Antibody variants against the EH domain of Coccidioides immitis increased rDNA silencing protein 4

Target, the EH domain of increased rDNA silencing protein 4: ERKRYEEVWEANRGVARFGVMHDPNVDQKVIRKSLAYEDLVVDLVVRDIWSRSRLPQAELAKIWKLVSHDAVGMLSREEFVVGMWLIDQCLKGHGLPTNVPKSVWKSVQ

Starting antibody Fv, its heavy and light chains each numbered sequentially: VH: QVQLVQSGAEVKKPGASVKVSCKAFGYTFTDSNIHWVRQAPGQGLEWVGWINPNSGETNYAQKFQGRVTMTRDTSISTAYMELSRLRSDDTAVYYCARARPEDPSLDIWGQGTMVTVSS VL: DIQMTQSPSSVSASVGDRVTIACRASESVLWMLNWYQQRPGKAPQLLIYAATFLASGVPSRFSGSGSGTDFTLTINSLQPEDFATYYCQQFFDDPWTFGGGTKLEIK

Here is the predicted structure of the unmutated complex.
């Protein structure tokens, strides 16, 4: 399951960078930051991928808040993979934890 | 046809309470949260809170906490918002609106209920 | 609370014009941003949800763009029925908050 989530991340990590680079409304500082963090997935790409789960958008917001460590509007590989795992737990009928356990974070490092 | 129909206009004095109703038609009432949004004359939109009609769970904006009560009667597919200790700055049109579970957007709105608070 | 700031507060335009309306959030709301249209004397109507998706029945001349803190509603080739007030609204965090509105008037 972890490898499947990493494959989805790998397939999508470049798409959002391309869109950000060519959007005339995007601040050039954001573009430079995006280039420096090639391993990141931007929020609109995450939205498109995570929305395929058919989970409510409010639930996806909670998942993002659980995994994101900064306010840049992008997820790292580890953050994206843990987010995909949380989505899968919700689809299996489990609730979201208050916090993601440190053991889960270590498992994706 | 999916629609929300609200109760008629109300005129109240300061210190009174008002209870606005919102009857749902054309969909399963318990499937979607009902939100309440108000609009003072000539002003923008202000979120008051929501109720989950299935569970009865509510969530109120902090500004209204302690003065607003949202309830529902599932047997008649009707949501209610009661606002107490009315002040003149509570004068507004009060809307109910349905939030769809999969995309929390307010896709169906009631026609609005004008509540006027005057001495 | 997340503050939503719209600009301009009003705009005059002619039928056939292209108009853009901006909405800025005080902190990132990701894609969790809706746009509503309110015609005078009427209830608001959903136009755009989740930043970029057209609501059912909304003409394709409307489009939404942006994410994070900066969002734009674009109306191509204005029609007479488009003269209304437009509101953005975030649903990322409680309480839900609306922008102050942008009134689009006939020039």

Every complex described here was modeled, and every binding outcome was predicted from those models rather than measured.

1. Mutating light aspartate 93 to threonine left computed binding about the same, and the starting design was retained. The aspartate had formed a salt bridge with target Lys65, whereas threonine made a hydrogen bond to it. Elsewhere, heavy Pro101 came to rest against target Pro56. A negative charge at light position 93 therefore seemed dispensable, at least with a polar replacement.

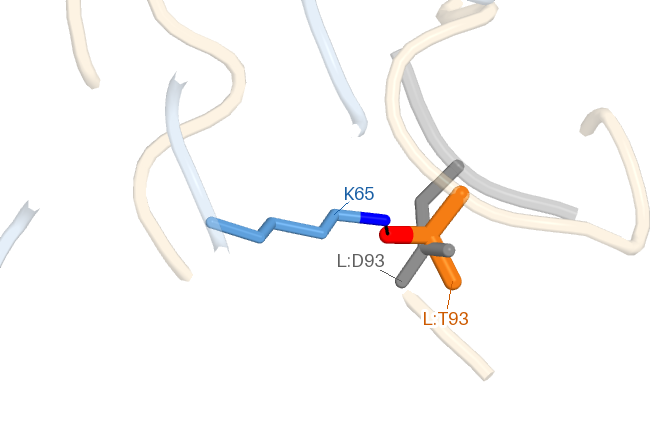
Light aspartate 93 to threonine beside target Lys65, with the old side chain gray, the new one orange and the target blue. The close-ups each come from a single predicted structure, whose polar contacts are dashed; the text counts only contacts that most of the models share.

2. Light tryptophan 31 to arginine gave a far poorer predicted binder and was discarded. From CDR-L1, the tryptophan had lain against target Asp43, Arg47 and Trp64 and hydrogen-bonded to Gln57. The mutant could not be placed reliably on the target. Arginine probably could not replace the broad ring that had spanned these helical residues.

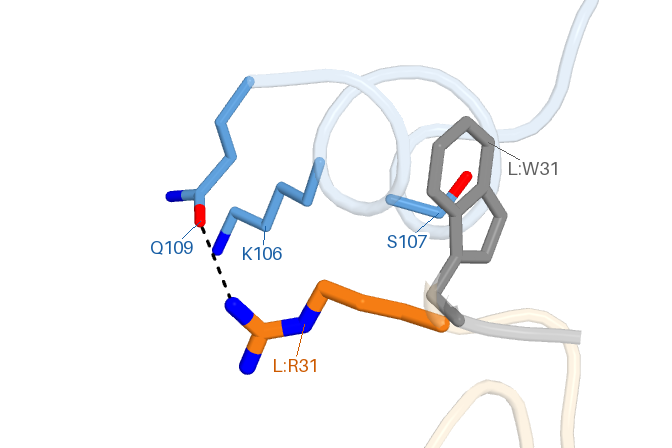
Light tryptophan 31 to arginine, with the old binder laid onto the new pose near target Lys106, Ser107 and Gln109.

3. With heavy proline 104 changed to glycine, computed binding went up, and this mutant became the best design so far. The proline, in CDR-H3, had pressed against target Gln57, which glycine hardly reached. Heavy Pro101, however, gained contact with target Pro56 and a backbone-to-backbone hydrogen bond with Gln57, while heavy Glu102 altered its bonding to the same glutamine. Removing the rigid proline may have let the loop settle more comfortably.

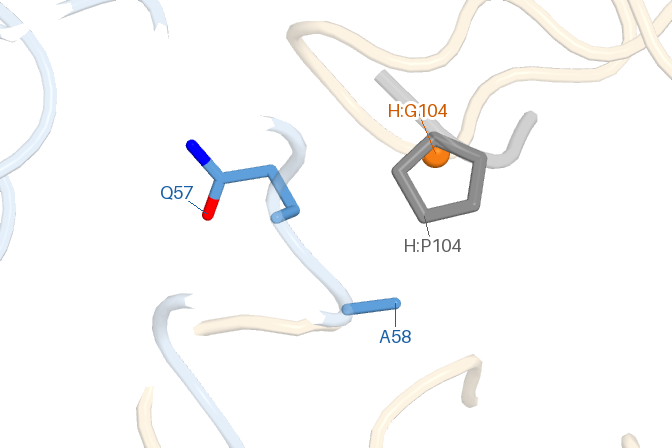
Heavy proline 104 to glycine, with target Gln57 and Ala58.

4. Light phenylalanine 92 to serine had a negative predicted effect and was not kept. The CDR-L3 ring had covered target Ala61 and Lys65, while serine offered only a hydrogen bond to Lys65 involving the backbone. Light Trp31 also lost contact with target Val46, and light Met32 with target Leu60, suggesting that the ring helped to seat its neighbors.

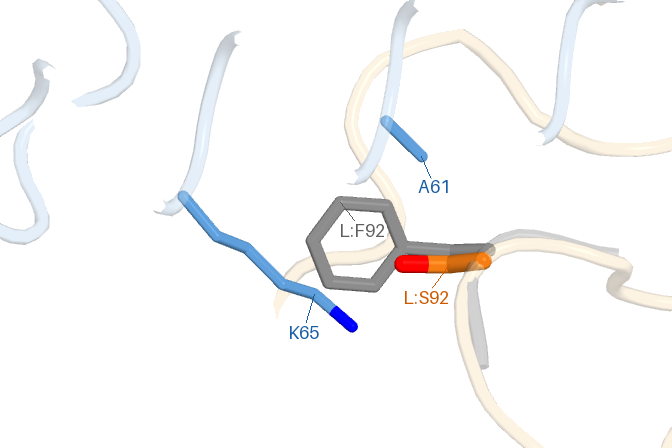
Light phenylalanine 92 to serine, with target Ala61 and Lys65.

5. A mutant combining light alanine 50 to aspartate with light phenylalanine 92 to tryptophan was predicted to bind far worse, and both mutations were dropped. Each had nevertheless added contacts: light Asp50 touched and hydrogen-bonded to target Gln57, and light Trp92 extended to target Trp64. Meanwhile, heavy Pro101 and Glu102 lost their hydrogen bonds to target Gln57, and that proline left target Pro56. Burying a carboxylate or accommodating a larger ring could have been costly, but neither mutation was tested alone.

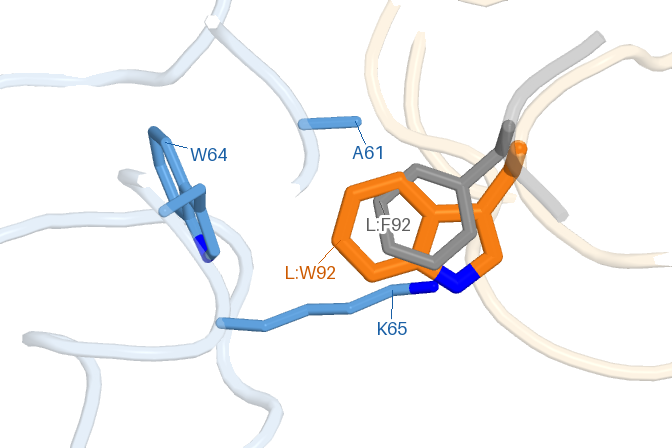
Light phenylalanine 92 to tryptophan, with target Ala61, Trp64 and Lys65.

6. Heavy proline 101 to leucine was about neutral for predicted binding and was not adopted. Leucine preserved both the contact with target Pro56 and the main-chain hydrogen bond with Gln57, so neither appeared to require proline. A new salt bridge between heavy Glu102 and target Arg54 brought no evident benefit.

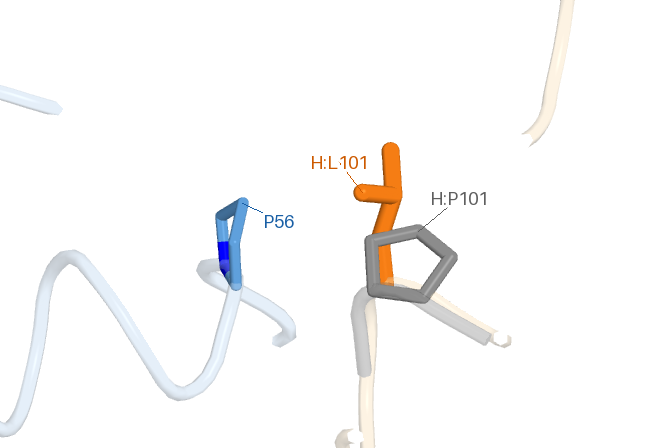
Heavy proline 101 to leucine, next to target Pro56.

7. When light tryptophan 31 was changed to glutamate, computed binding went down sharply, and tryptophan stayed. Its ring had engaged target Asp43, Val46, Arg47 and Trp64, with a hydrogen bond to Gln57, whereas the glutamate mutant found no dependable binding orientation. Since both charges had now fared badly here, loss of the large aromatic surface was the likely common cause.

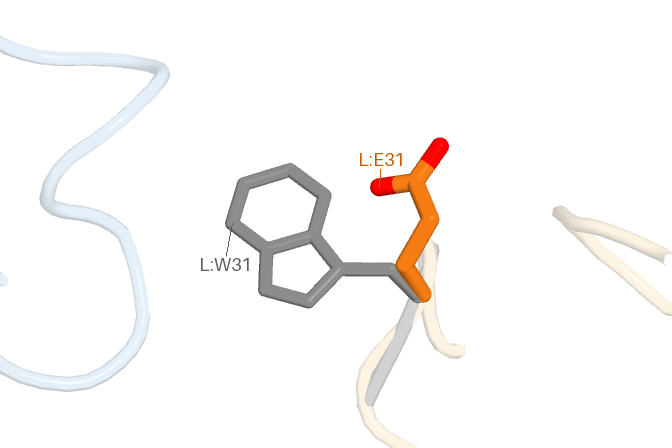
Light tryptophan 31 to glutamate, with the old binder laid onto the new pose and no target residue near enough to draw.

8. Light phenylalanine 53 to glutamine made a poorer predicted binder and was set aside. The phenylalanine, in CDR-L2, had leaned on target Arg47, which glutamine only grazed. Aromatic rings pair well with the flat, charged end of arginine, and that pairing may have mattered in this particular design, although one substitution could not establish a need for the ring.

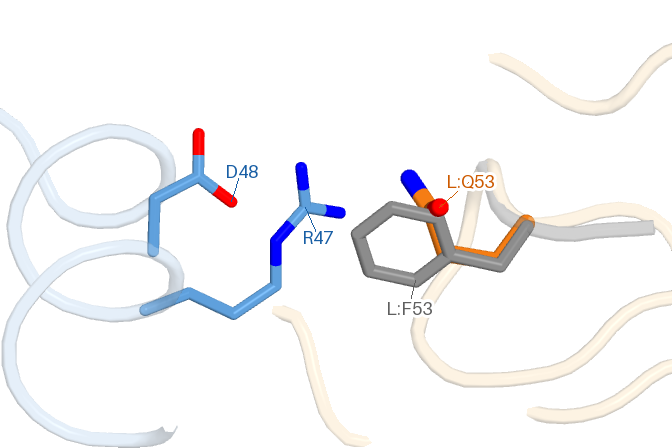
Light phenylalanine 53 to glutamine, with target Arg47 and Asp48.

9. For light threonine 52 to arginine, the predicted effect was strongly negative, and the mutation was rejected. Threonine had hydrogen-bonded to target Arg47, but with arginine the arrangement of the complex became uncertain. A long, positive side chain beside the target's own arginine plausibly caused both crowding and repulsion.

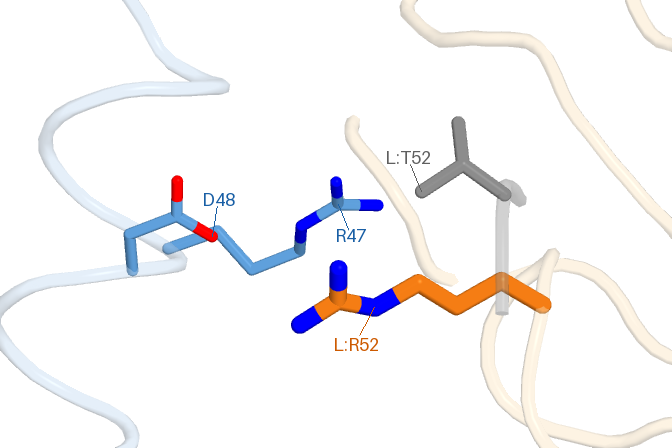
Light threonine 52 to arginine, with target Arg47 and Asp48.

10. Light methionine 32 to phenylalanine produced a better predicted binder, which became the best design so far. Methionine had rested on target Leu60 and Ala61; phenylalanine held those contacts and also reached Gln57. The broader, stiffer side chain seemed to cover this largely nonpolar stretch of helix more completely.

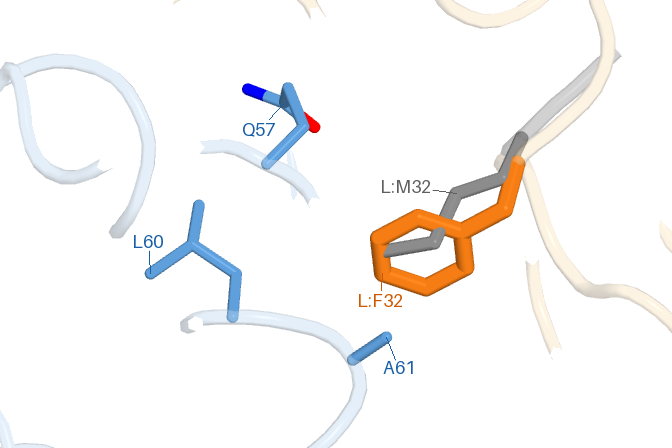
Light methionine 32 to phenylalanine, with target Gln57, Leu60 and Ala61.

11. Heavy aspartate 103 to threonine and heavy glycine 104 to asparagine were made together, and computed binding went up. Both entered the best design so far. The two positions only brushed target Gln57 before and after, with the asparagine also coming just within reach of Ala58. Such faint contacts did not explain the gain, and neither mutation could be credited separately.

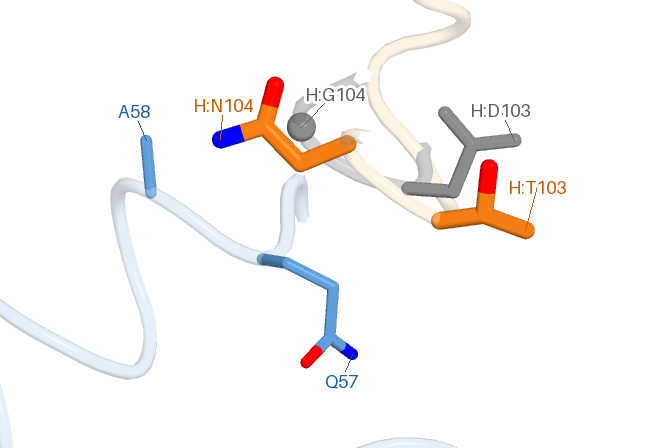
Heavy aspartate 103 to threonine and glycine 104 to asparagine, with target Gln57 and Ala58.

12. Changing light phenylalanine 53 to aspartate made little difference to predicted binding, so phenylalanine remained. The contact with target Arg47 disappeared, and aspartate found no lasting partner. Elsewhere, heavy Glu102 formed a salt bridge with target Arg54, light Phe92 met target Trp64, and light Asp93 settled against target Lys65. These gains may have offset the loss, but the contrast with glutamine, tested in an earlier background, had no certain explanation.

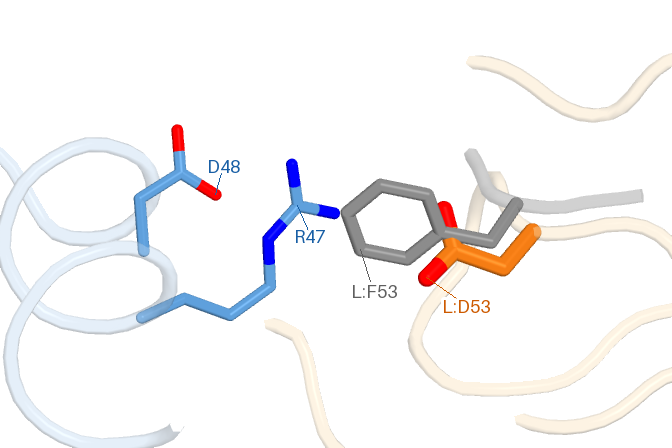
Light phenylalanine 53 to aspartate, with target Arg47 and Asp48.

13. The heavy threonine 103 to glutamine mutant was predicted to bind slightly better and became the best design so far. Like threonine, glutamine had only glancing contact with target Gln57. Its neighbors changed more: heavy Glu102 lay against target Arg54 and formed a salt bridge with it, and heavy Asn104 closed onto target Ala58. The small benefit was probably indirect, arising from the way CDR-H3 sat.

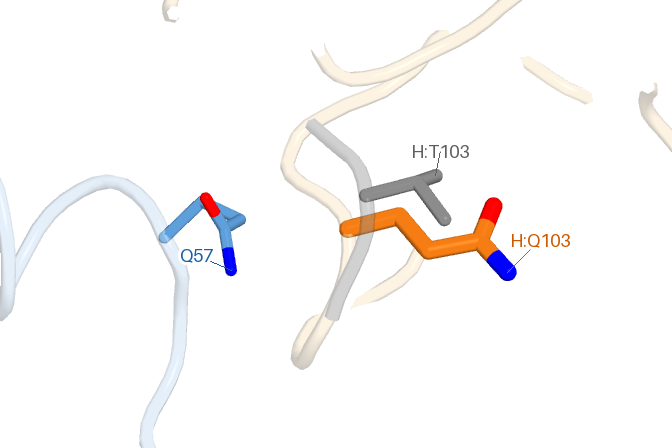
Heavy threonine 103 to glutamine, near target Gln57.

14. Light phenylalanine 53 to aspartate, now made alongside heavy Gln103, left computed binding essentially level and was not carried forward. Aspartate again made no stable contact in place of the ring's contact with target Arg47, and heavy Asn104 eased away from target Ala58. With no compensating gains this time, the ring appeared dispensable in this background.

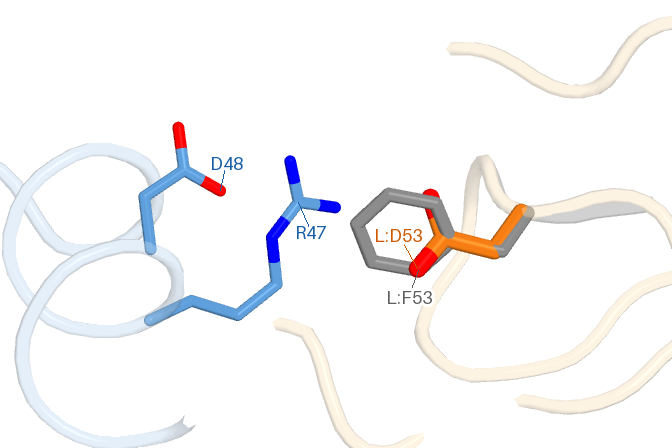
Light phenylalanine 53 to aspartate, shown beside target Arg47 and Asp48.

15. Light phenylalanine 91 to histidine had no appreciable predicted effect, and the best design so far stood. The CDR-L3 phenylalanine had sat against target Gln57, which histidine scarcely met. Heavy Glu102 lost its hold on target Arg54 and its backbone bond with Gln57, while heavy Pro101 took up such a bond and contacted target Pro56. Light Arg24 also approached the like-charged target Lys29. The heavy loop seemed able to hold the target in alternative ways of similar worth.

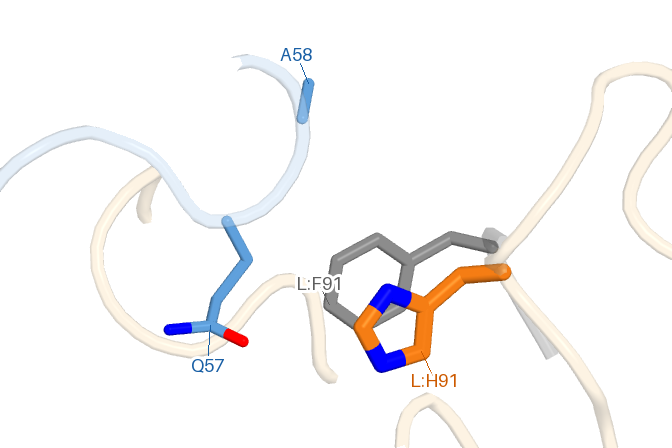
Light phenylalanine 91 to histidine, with target Gln57 and Ala58.

16. Mutation of light leucine 30 to aspartate sent computed binding steeply down and was discarded. Leucine had nestled against target Asp43 and Trp64. The mutant antibody adopted a different pose, with its aspartate touching target Pro97 and hydrogen-bonding to the backbone of Thr98. At the original site, a carboxylate would probably have been repelled by target Asp43 and poorly matched to the ring of Trp64.

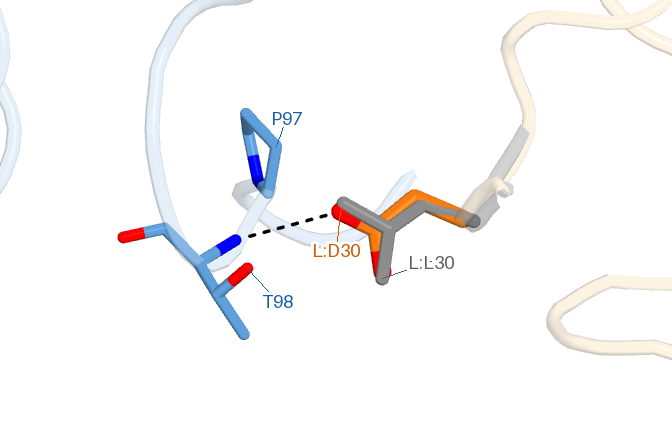
Light leucine 30 to aspartate, with the old binder laid onto the new pose near target Pro97 and Thr98.

17. With light phenylalanine 92 changed to alanine, the antibody was predicted to bind far worse, and phenylalanine was retained. A backbone hydrogen bond to target Lys65 survived, but the packing against Ala61 and Lys65 did not. Light Leu30, light Phe32 and heavy Asn104 also parted from target Asp43, Leu60 and Ala58, respectively, although light Asp70 gained a hydrogen bond to target Asn25. As with serine, a small side chain here appeared to loosen the surrounding interface.

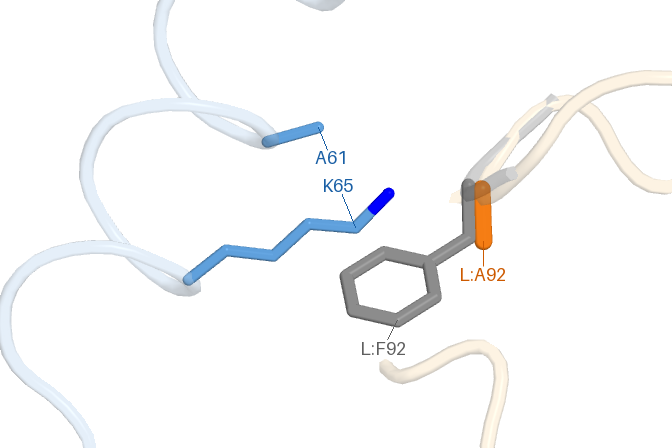
Light phenylalanine 92 to alanine, with target Ala61 and Lys65.

18. Light alanine 50 to isoleucine had a slightly positive predicted effect and joined the best design so far. Isoleucine kept alanine's backbone hydrogen bond to target Arg47 and added packing against Arg47 and Gln57. It probably filled spare room beside CDR-L2 without introducing a charge, as aspartate had in the earlier double mutant.

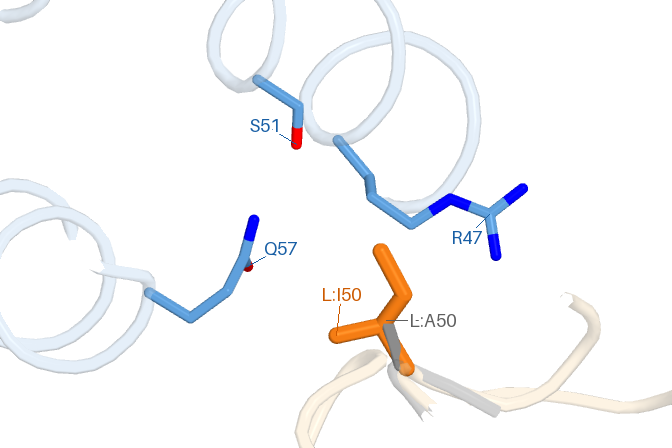
Light alanine 50 to isoleucine, with target Arg47, Ser51 and Gln57.

19. Light phenylalanine 32 to leucine yielded a poorer predicted binder and was not kept. Where the ring had spanned target Gln57, Leu60 and Ala61, leucine reached only Ala61. Light Leu30, light Trp31 and heavy Asn104 also lost their respective contacts with target Asp43, Val46 and Ala58. Because methionine too had ranked below phenylalanine, shape and reach seemed to matter beyond hydrophobicity alone.

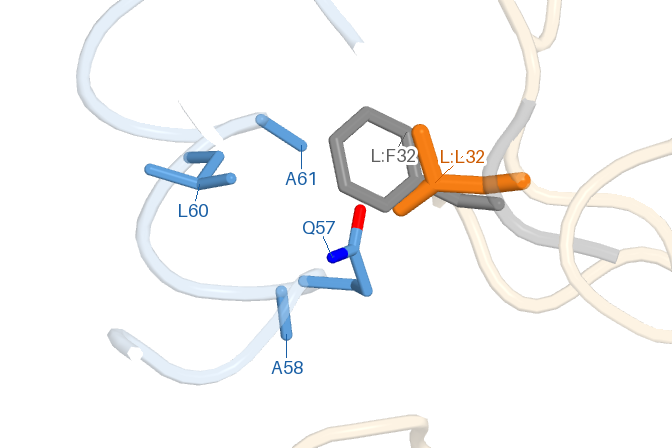
Light phenylalanine 32 to leucine, with target Gln57, Ala58, Leu60 and Ala61.

The best design overall was mutant 18, which had a confidently modeled interface and was predicted to bind far better than the start. Its net mutations were heavy aspartate 103 to glutamine, heavy proline 104 to asparagine, light methionine 32 to phenylalanine and light alanine 50 to isoleucine.

Final sequence: VH: QVQLVQSGAEVKKPGASVKVSCKAFGYTFTDSNIHWVRQAPGQGLEWVGWINPNSGETNYAQKFQGRVTMTRDTSISTAYMELSRLRSDDTAVYYCARARPEQNSLDIWGQGTMVTVSS VL: DIQMTQSPSSVSASVGDRVTIACRASESVLWFLNWYQQRPGKAPQLLIYIATFLASGVPSRFSGSGSGTDFTLTINSLQPEDFATYYCQQFFDDPWTFGGGTKLEIK

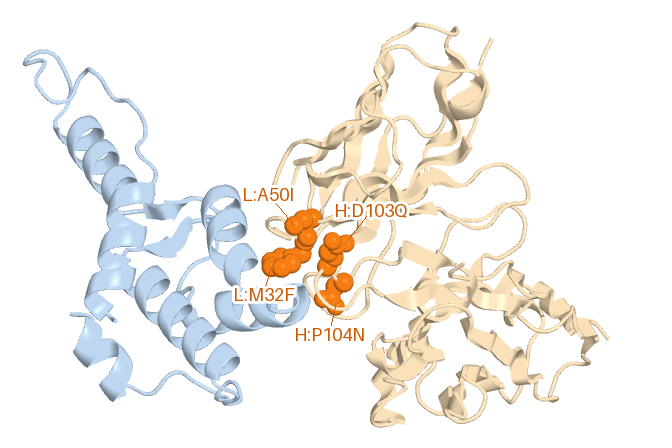
The whole final complex, with the target pale blue, the binder pale orange and the side chains that differ from the start as orange spheres.

Against this target, the predictions favored an aromatic and nonpolar light-chain surface over the helical residues from target Asp43 to Arg47 and from Gln57 to Lys65. Light Leu30, Trp31, Phe32 and Phe92 appeared to carry that interface. Beside target Arg47, the preference was for a small hydrogen-bonding residue at light position 52 and, slightly, for isoleucine over alanine at 50. In the heavy chain, the predictions favored a loop whose backbone bonded to target Gln57, with neutral polar residues at 103 and 104. Heavy position 101 and light positions 91 and 93 tolerated the replacements tried, while light 53 gave mixed results. The changes to avoid, by these predictions, were a charge at light 31, an acid at light 30, a bulky positive residue at light 52, a small residue at light 92, loss of the ring at light 32, and proline at heavy 104.